# Mutating a nanobody against UPF0147 protein ENG52_01500

Target, UPF0147 protein ENG52_01500: MLESIANDVSTPRNIRRVAKEAADALFDERYKPAVRAANAIEMIEEIMNDPNLPVFTRTQLWMAISILEQLRRAE

Starting nanobody, numbered sequentially along the chain: EVQLVESGGGLVQPGGSLRLSCAASGFDSSTPNSAWFRQAPGKEREGVSGINTSNGRIYYADSVKGRFTISSDNAKNTVYLQMNSLRPEDTAVYYCARFELDLSGLNLLPLKMYWGKGTLVTVSS

The predicted pose of the binder on its target:
Amino acid sequence: MLESIANDVSTPRNIRRVAKEAADALFDERYKPAVRAANAIEMIEEIMNDPNLPVFTRTQLWMAISILEQLRRAE
Amino acid sequence: EVQLVESGGGLVQPGGSLRLSCAASGFDSSTPNSAWFRQAPGKEREGVSGINTSNGRIYYADSVKGRFTISSDNAKNTVYLQMNSLRPEDTAVYYCARFELDLSGLNLLPLKMYWGKGTLVTVSS
């Protein structure tokens, strides 16, 4: 999902970049999974308020946040 | 057996209201990530609203914000979509969905999606 957003050329560059950084944060082995999820959520939330965010992309992003919240709580 | 059953669809005049229900059964534990999608004929399926019942986080598509309200009854494992001020462009098959991380991949791209059969909403004079 995040990688699909990062690769969608119809999505503004700044949004694609943040989506890729959030996806990369999920694979950062320096941190435990719950911490990786928290970091990715913070990155995604910064672009959720962007008025230029495509409607389709907003749906994908809030689904990603909802899943990441589940991981953050699982500890 | 996991099952999602939508109800409440029908024919309604513009400006009217409908309430959709999505009853879930067969889940071993509560799945907090719930959403409504819709698909009009010849168009792509689009997200309408979502709710994470574990923290109360709610999302709406801009096209429905202020007109639709998502809610849940956790005791009944049921999610509702109250649709007010309906317009002809709201005509679609509405699908209930639950989603979770696909643990087999550990990658967020493959979500495990559970879909209902859909309920038709027609808004026409």
């Amino acid at each position: 999902m995040l990688e699909s957003i990062a690769n969608d050329v119809s999505t503004p560059r700044n949004i694609r970049r943040v989506a890729k950084e959030a996806a990369d944060a999920l694979f950062d082995e320096r941190y435990k999974p719950a911490v990786r999820a928290a970091n990715a959520i913070e990155m995604i939330e910064e672009i959720m308020n962007d008025p230029n965010l495509p409607v389709f992309t907003r749906t994908q992003l809030w689904m990603a946040i909802s899943i990441l919240e589940q991981l953050r709580r699982a500890e | 057996e996991v099952q999602l059953v939508e109800s409440g669809g029908g024919l309604v005049q513009p400006g009217g209201s409908l309430r959709l229900s999505c009853a879930a059964s067969g889940f071993d534990s509560s799945t907090p990530n719930s959403a409504w999608f819709r698909q009009a004929p010849g168009k792509e399926r689009e997200g309408v609203s979502g709710i994470n019942t574990s923290n109360g986080r709610i999302y709406y598509a801009d096209s429905v914000k202020g007109r639709f309200t998502i809610s849940s009854d956790n005791a009944k494992n049921t999610v509702y979509l109250q649709m007010n001020s309906l317009r002809p462009e709201d005509t679609a098959v509405y699908y209930c969905a639950r989603f979770e991380l696909d643990l087999s991949g550990l990658n967020l791209l493959p979500l495990k999606m559970y879909w209902g059969k859909g309920t038709l909403v027609t808004v026409s004079s």

All structures and binding changes here come from computational prediction, not from measurement.

## CDR3 and the base of CDR2

Round 1. The starting nanobody has no reliably modelled position on the target, so its CDR3 residue L108 has no known partner. What does L108V do?

Result: The prediction is essentially unchanged, and the parent sequence stays. With the shorter hydrophobic side chain, the placement remains uncertain.

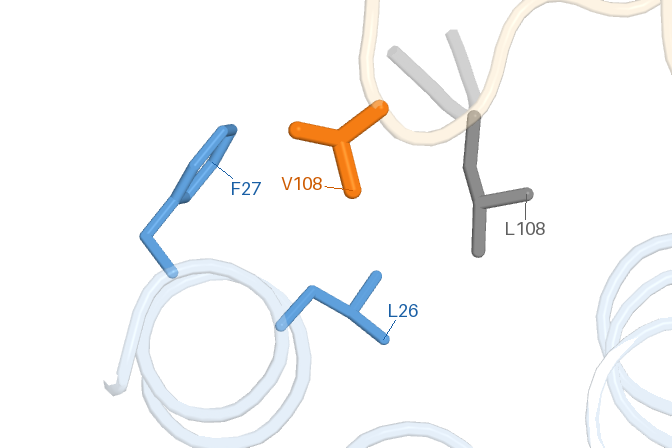
L108V near target L26 and F27, with the old binder laid onto the new pose, the old side chain gray, the new one orange and target residues blue. In every panel, a dashed line is a polar contact in that particular model; the text counts only contacts that most of the models share.

Round 2. Neither G50 in CDR2 nor L101 in CDR3 has an established contact yet. How does G50S with L101E fare?

Result: The pair comes out behind in the prediction and is dropped. The complex is still ill defined, so no contact explains the decline.

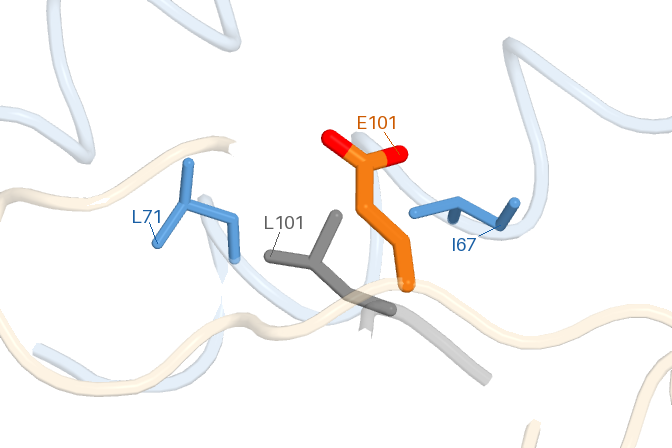
L101E with target I67 and L71.

Round 3. CDR3 residues F99 and L109 also lack assigned partners. What follows from F99A with L109F?

Result: The modelled interface improves, and this becomes the parent sequence. The nanobody now settles into a definite position, with A99 against target I67 and F109 making no consistent contact. Removing bulk at 99 may let the surfaces meet, though the two mutations are not separated.

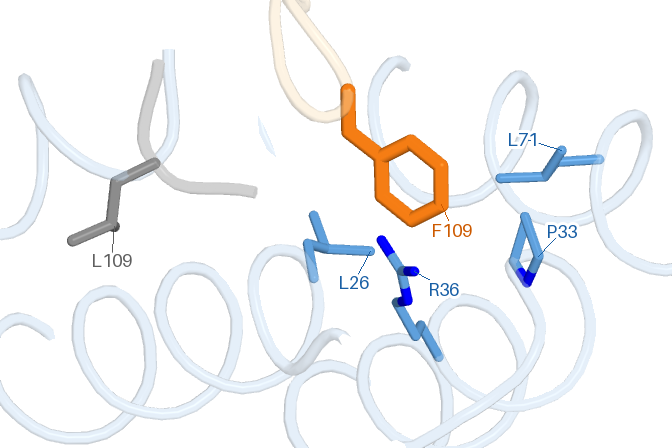
L109F with target L26, P33, R36 and L71, the old binder laid onto the new pose.

## CDR2 and the start of CDR3

Round 4. In CDR2, G50 just grazes target W62. What happens with G50W?

Result: Predicted affinity decreases, and glycine stays. The nanobody loses its defined placement, probably because a large indole ring cannot fit where there was no side chain.

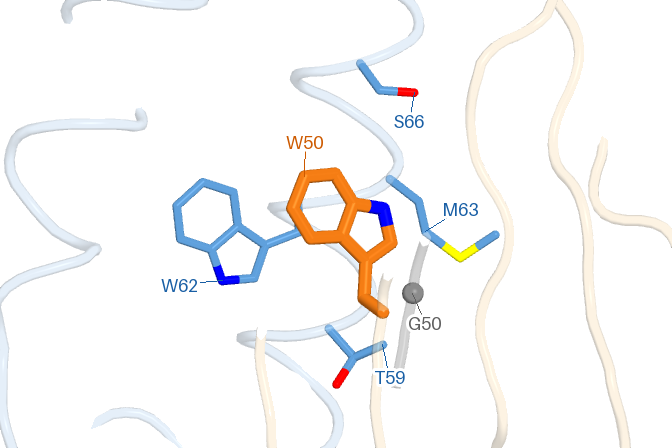
G50W with target T59, W62, M63 and S66.

Round 5. CDR2 residue R57 forms a salt bridge with target E69, and CDR3 residue A97 brushes target M63. How does R57H with A97F compare?

Result: The modelled interface deteriorates and the pose becomes unreliable, so neither mutation is kept. Histidine, shorter and mostly neutral, is a poor substitute in a salt bridge, while phenylalanine may crowd target M63. Either could be responsible.

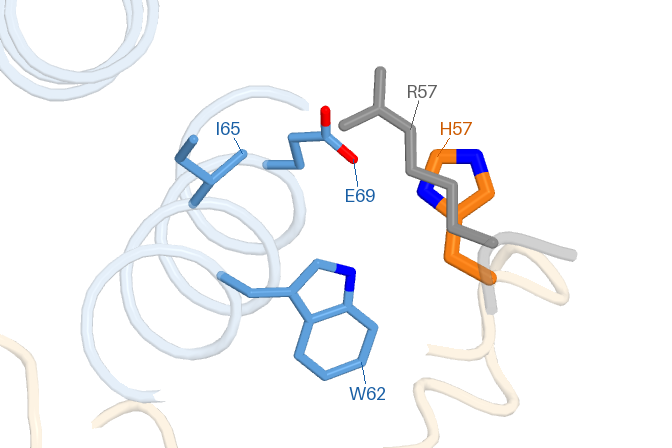
R57H with target W62, I65 and E69.

Round 6. L101 in CDR3 rests against target I67. What is the effect of L101V?

Result: Predicted affinity holds about level, and the parent sequence is retained. Valine still reaches target I67, suggesting that either branched hydrophobic side chain can serve here.

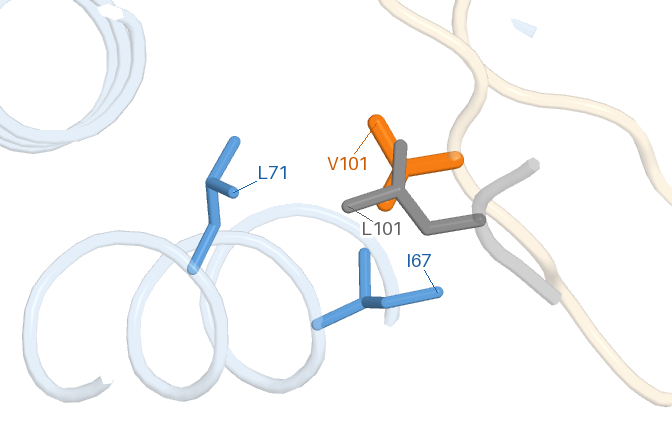
L101V with target I67 and L71.

Round 7. CDR2 residue Y59 lies against target R58, T59 and W62 and hydrogen-bonds to that threonine, while CDR3 residue R98 skims target M63. What do Y59G and R98Q do together?

Result: This variant falls behind in the prediction and is discarded. No dependable pose remains. Losing the tyrosine's broad ring and hydrogen bond is a plausible cause, but R98Q may contribute.

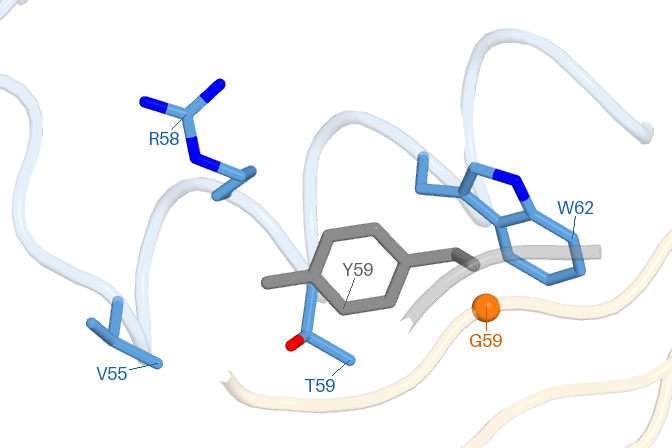
Y59G with target V55, R58, T59 and W62.

## Along the CDR3 loop

Round 8. L108 now leans on target F27, and P110 has no regular partner. What comes of L108R with P110R?

Result: Predicted affinity increases, and both arginines enter the parent sequence. Each lies against target F27, and R110 forms a salt bridge with target E3. Hydrogen bonds also appear from binder S54 to target Q70, from the N107 backbone to target R36, and between the backbones of L111 and target M1. Arginine's long chain and charged tip seem suited to an aromatic ring with an acid nearby, and removing proline may let the loop resettle.

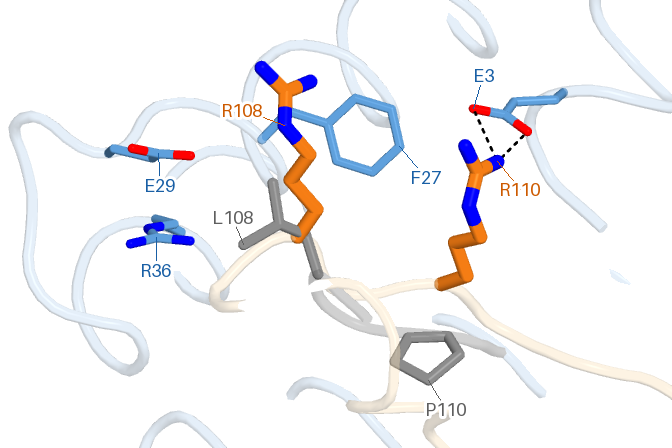
L108R and P110R with target E3, F27, E29 and R36.

Round 9. At this point A99 sits against target M63. How does the model respond to A99W?

Result: The modelled interface deteriorates sharply, and alanine stays. The nanobody can no longer be placed with confidence. Since the pose was also uncertain with the original phenylalanine, position 99 probably has too little room for an aromatic ring.

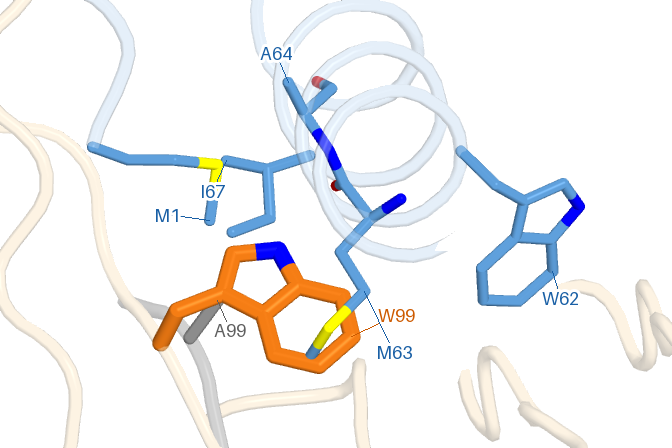
A99W with target M1, W62, M63, A64 and I67, the variant laid onto the earlier design's pose.

Round 10. E100 makes only glancing contact with target I67. What does the charge reversal E100K bring?

Result: It comes out ahead in the prediction and is carried forward. K100 still only grazes target I67, but binder F109 now meets target L26 and F27. Meanwhile, binder N33 loses its hydrogen bond to the target M63 backbone, S54 loses its bond to target Q70, and framework F37 leaves target Q60. These mixed changes do not clearly explain the gain, which may be indirect.

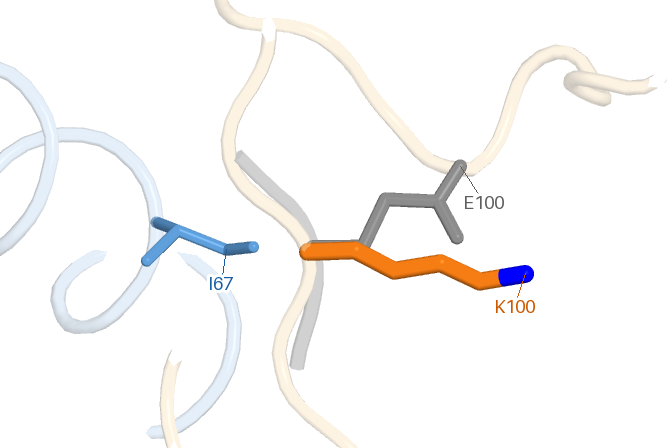
E100K with target I67.

## CDR1 and the later part of CDR3

Round 11. In CDR1, D28 has no persistent target contact and N33 touches target M63. How does D28T with N33V perform?

Result: The modelled interface improves, giving a new parent sequence. T28 remains uninvolved, while V33 nestles against target M63, S66 and I67. The hydrogen bonds from binder S54 and N107 are back, as is R108's contact with target F27. Binder P32, L101 and F109 ease away from target Q70, I67 and L26, respectively. Valine plausibly suits this largely nonpolar patch better than an amide does, although D28T could share the credit.

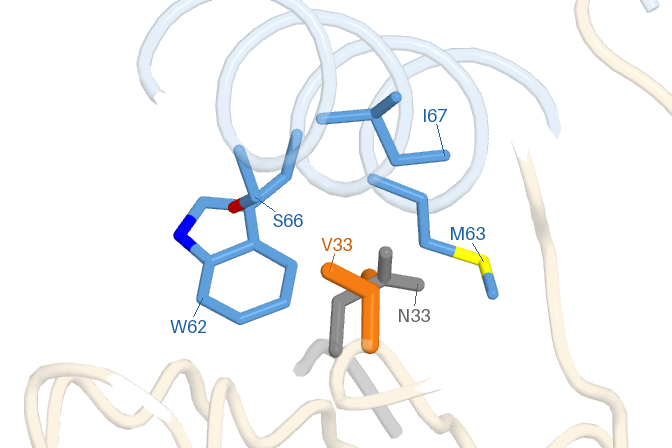
N33V with target W62, M63, S66 and I67.

Round 12. R108 rests on target F27. L111 contacts target M1, L2, A64, I67 and L68, and its backbone hydrogen-bonds to that of M1. Where does R108G with L111S land?

Result: Predicted affinity decreases steeply, and the pair is rejected. G108 hardly reaches target F27, and S111 keeps only faint contact with target M1 and I67, without the backbone bond. Other contacts shuffle: binder N55 gains a hydrogen bond to target E69, for example, while S54 loses its bond to target Q70. A small polar serine probably leaves the leucine's hydrophobic pocket unfilled, and the missing arginine may add to the cost.

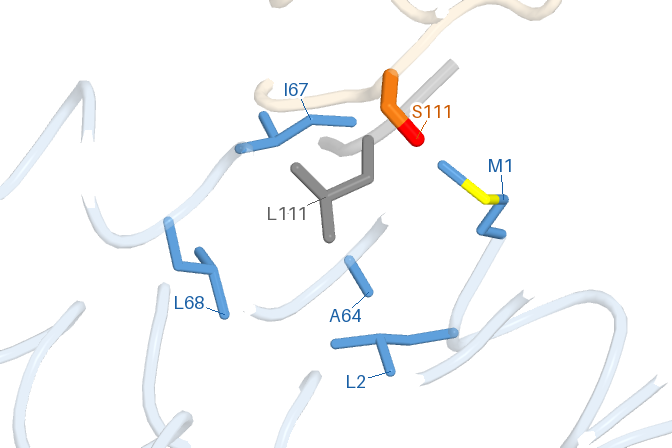
L111S with target M1, L2, A64, I67 and L68.

Round 13. CDR1 residue S34 lightly touches target W62 and M63. What does S34M change?

Result: The modelled interface deteriorates, so serine remains. Methionine makes the same marginal contacts despite its extra length, and they offer no clear reason for the decline.

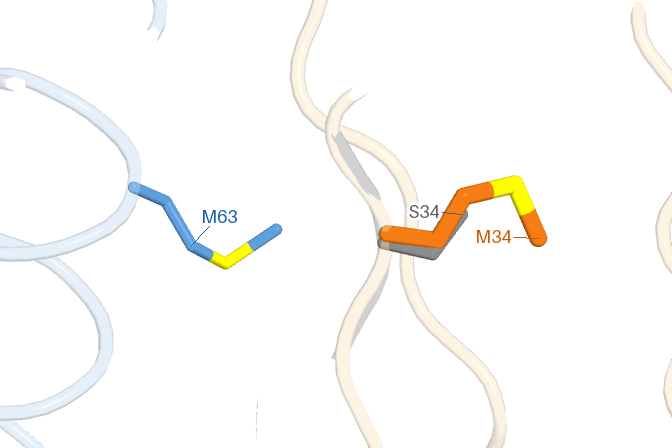
S34M with target M63.

Round 14. CDR1 residue P32 brushes target Q70, and R108 lies against target F27. What is the outcome of P32S with R108T?

Result: The variant trails the parent sequence in the prediction and is set aside. S32 has no lasting contact, while T108 still meets target F27. Losing proline's rigidity or arginine's reach and charge could each matter.

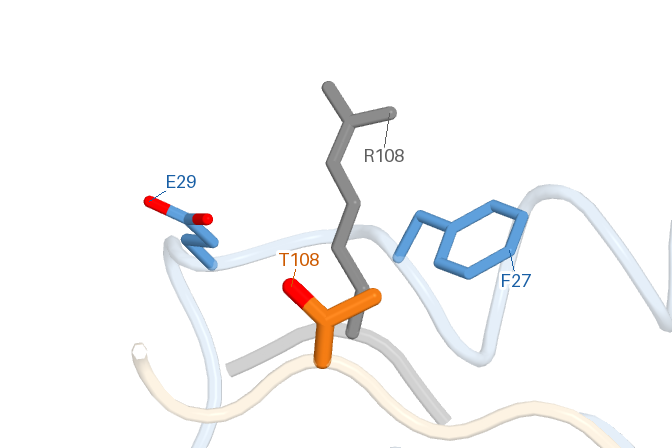
R108T with target F27 and E29.

## Around target M1, M63 and their neighbors

Round 15. In CDR3, L103 makes no sustained contact, and M113 touches target M1 and M63. How does L103K with M113D turn out?

Result: Predicted affinity increases, and both mutations join the parent sequence. K103 stays off the target, and D113 keeps only the M1 contact. Binder L101 regains target I67, while A99 loses target M63. The contacts do not account well for the gain; the charged side chains may favor a more suitable loop shape.

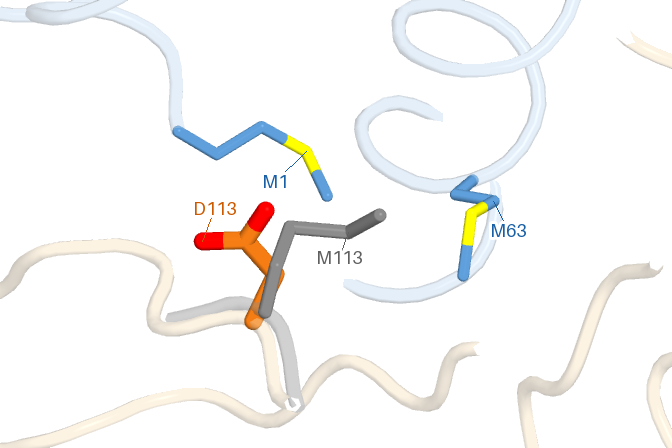
M113D with target M1 and M63.

Round 16. V33 sits against target M63, S66 and I67, and Y59 still covers target R58, T59 and W62 with its hydrogen bond intact. What do V33Q and Y59S produce?

Result: The pair finishes far behind in the prediction and is dropped. The model no longer finds a trustworthy pose. Glutamine brings a longer, polar group to a mostly nonpolar patch, and serine lacks the tyrosine's ring. Both changes are plausible causes.

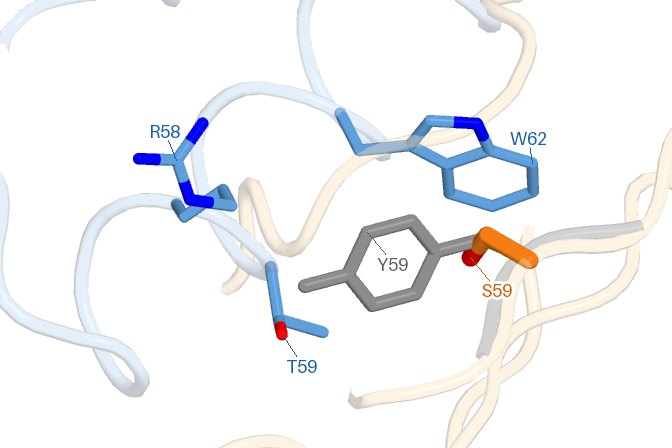
Y59S with target R58, T59 and W62, the variant laid onto the earlier design's pose.

Round 17. A97 lies at the edge of contact with target M63. What is the effect of A97I alone?

Result: Predicted affinity decreases, and alanine is kept. I97 presses more fully against target M63 and binder N107 meets target E29, but L101 loses target I67. Added bulk may shift the loop, which would also fit the earlier variant containing A97F.

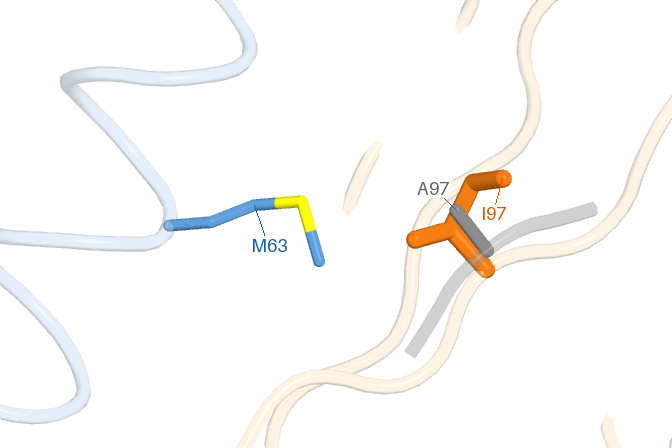
A97I with target M63.

Round 18. P32 is in slight contact with target Q70, and D113 rests against target M1. How does P32S with D113E compare?

Result: The modelled interface deteriorates, leaving the parent sequence in place. S32 still grazes target Q70, while E113 keeps target M1 and adds a hydrogen bond to target Q60. That bond evidently does not ensure a gain. P32S has now appeared in two unfavorable pairs, which casts suspicion on it, but it is never tested alone.

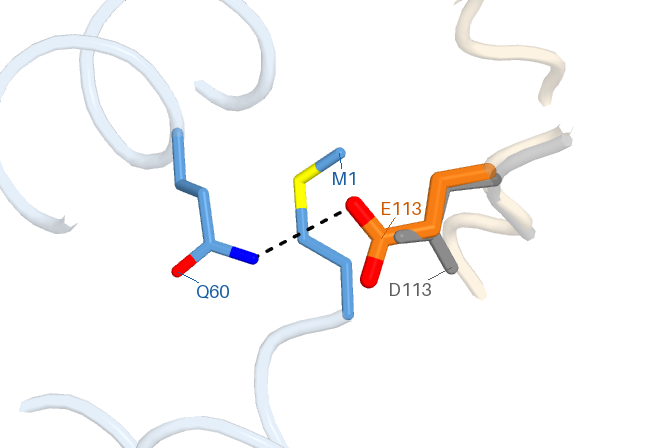
D113E with target M1 and Q60.

## What the target asks of a binder

The best design is the one from round 15. It carries D28T, N33V, F99A, E100K, L103K, L108R, L109F, P110R and M113D, has a confidently modelled interface, and comes out far ahead of the start in the prediction.

Final nanobody: EVQLVESGGGLVQPGGSLRLSCAASGFTSSTPVSAWFRQAPGKEREGVSGINTSNGRIYYADSVKGRFTISSDNAKNTVYLQMNSLRPEDTAVYYCARAKLDKSGLNRFRLKDYWGKGTLVTVSS

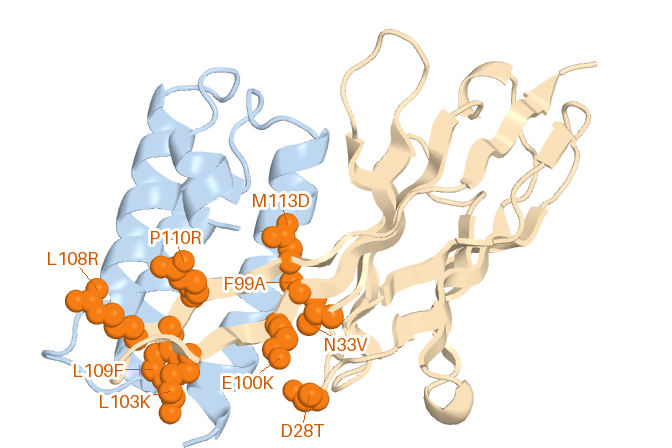
The final complex, with the target pale blue, the binder pale orange and side chains that differ from the start as orange spheres.

The predictions favor hydrophobic coverage of the target's helical surface around M63 and I67. Binder V33 and A35 meet target M63, leucine or valine at 101 meets target I67, and L111 lies among target M1, L2, A64 and I67, held by a backbone hydrogen bond. Framework residues F37, R45 and W115 gather around target F56.

Around this core, the favored design places an aromatic, hydrogen-bonding Y59 against target R58, T59 and W62, a positive R57 beside target E69, and S54 bonded to target Q70. Arginines at 108 and 110 cover target F27, although the salt bridge to target E3 does not persist in the final model. F109 meets target P33. Lysine is preferred to glutamate at 100, without an evident direct partner.

The predictions argue against bulky side chains at binder positions 34, 50, 97 and 99. On evidence from paired mutations only, they also disfavor shrinking Y59, R108 or L111, making V33 polar, and replacing P32 or R57.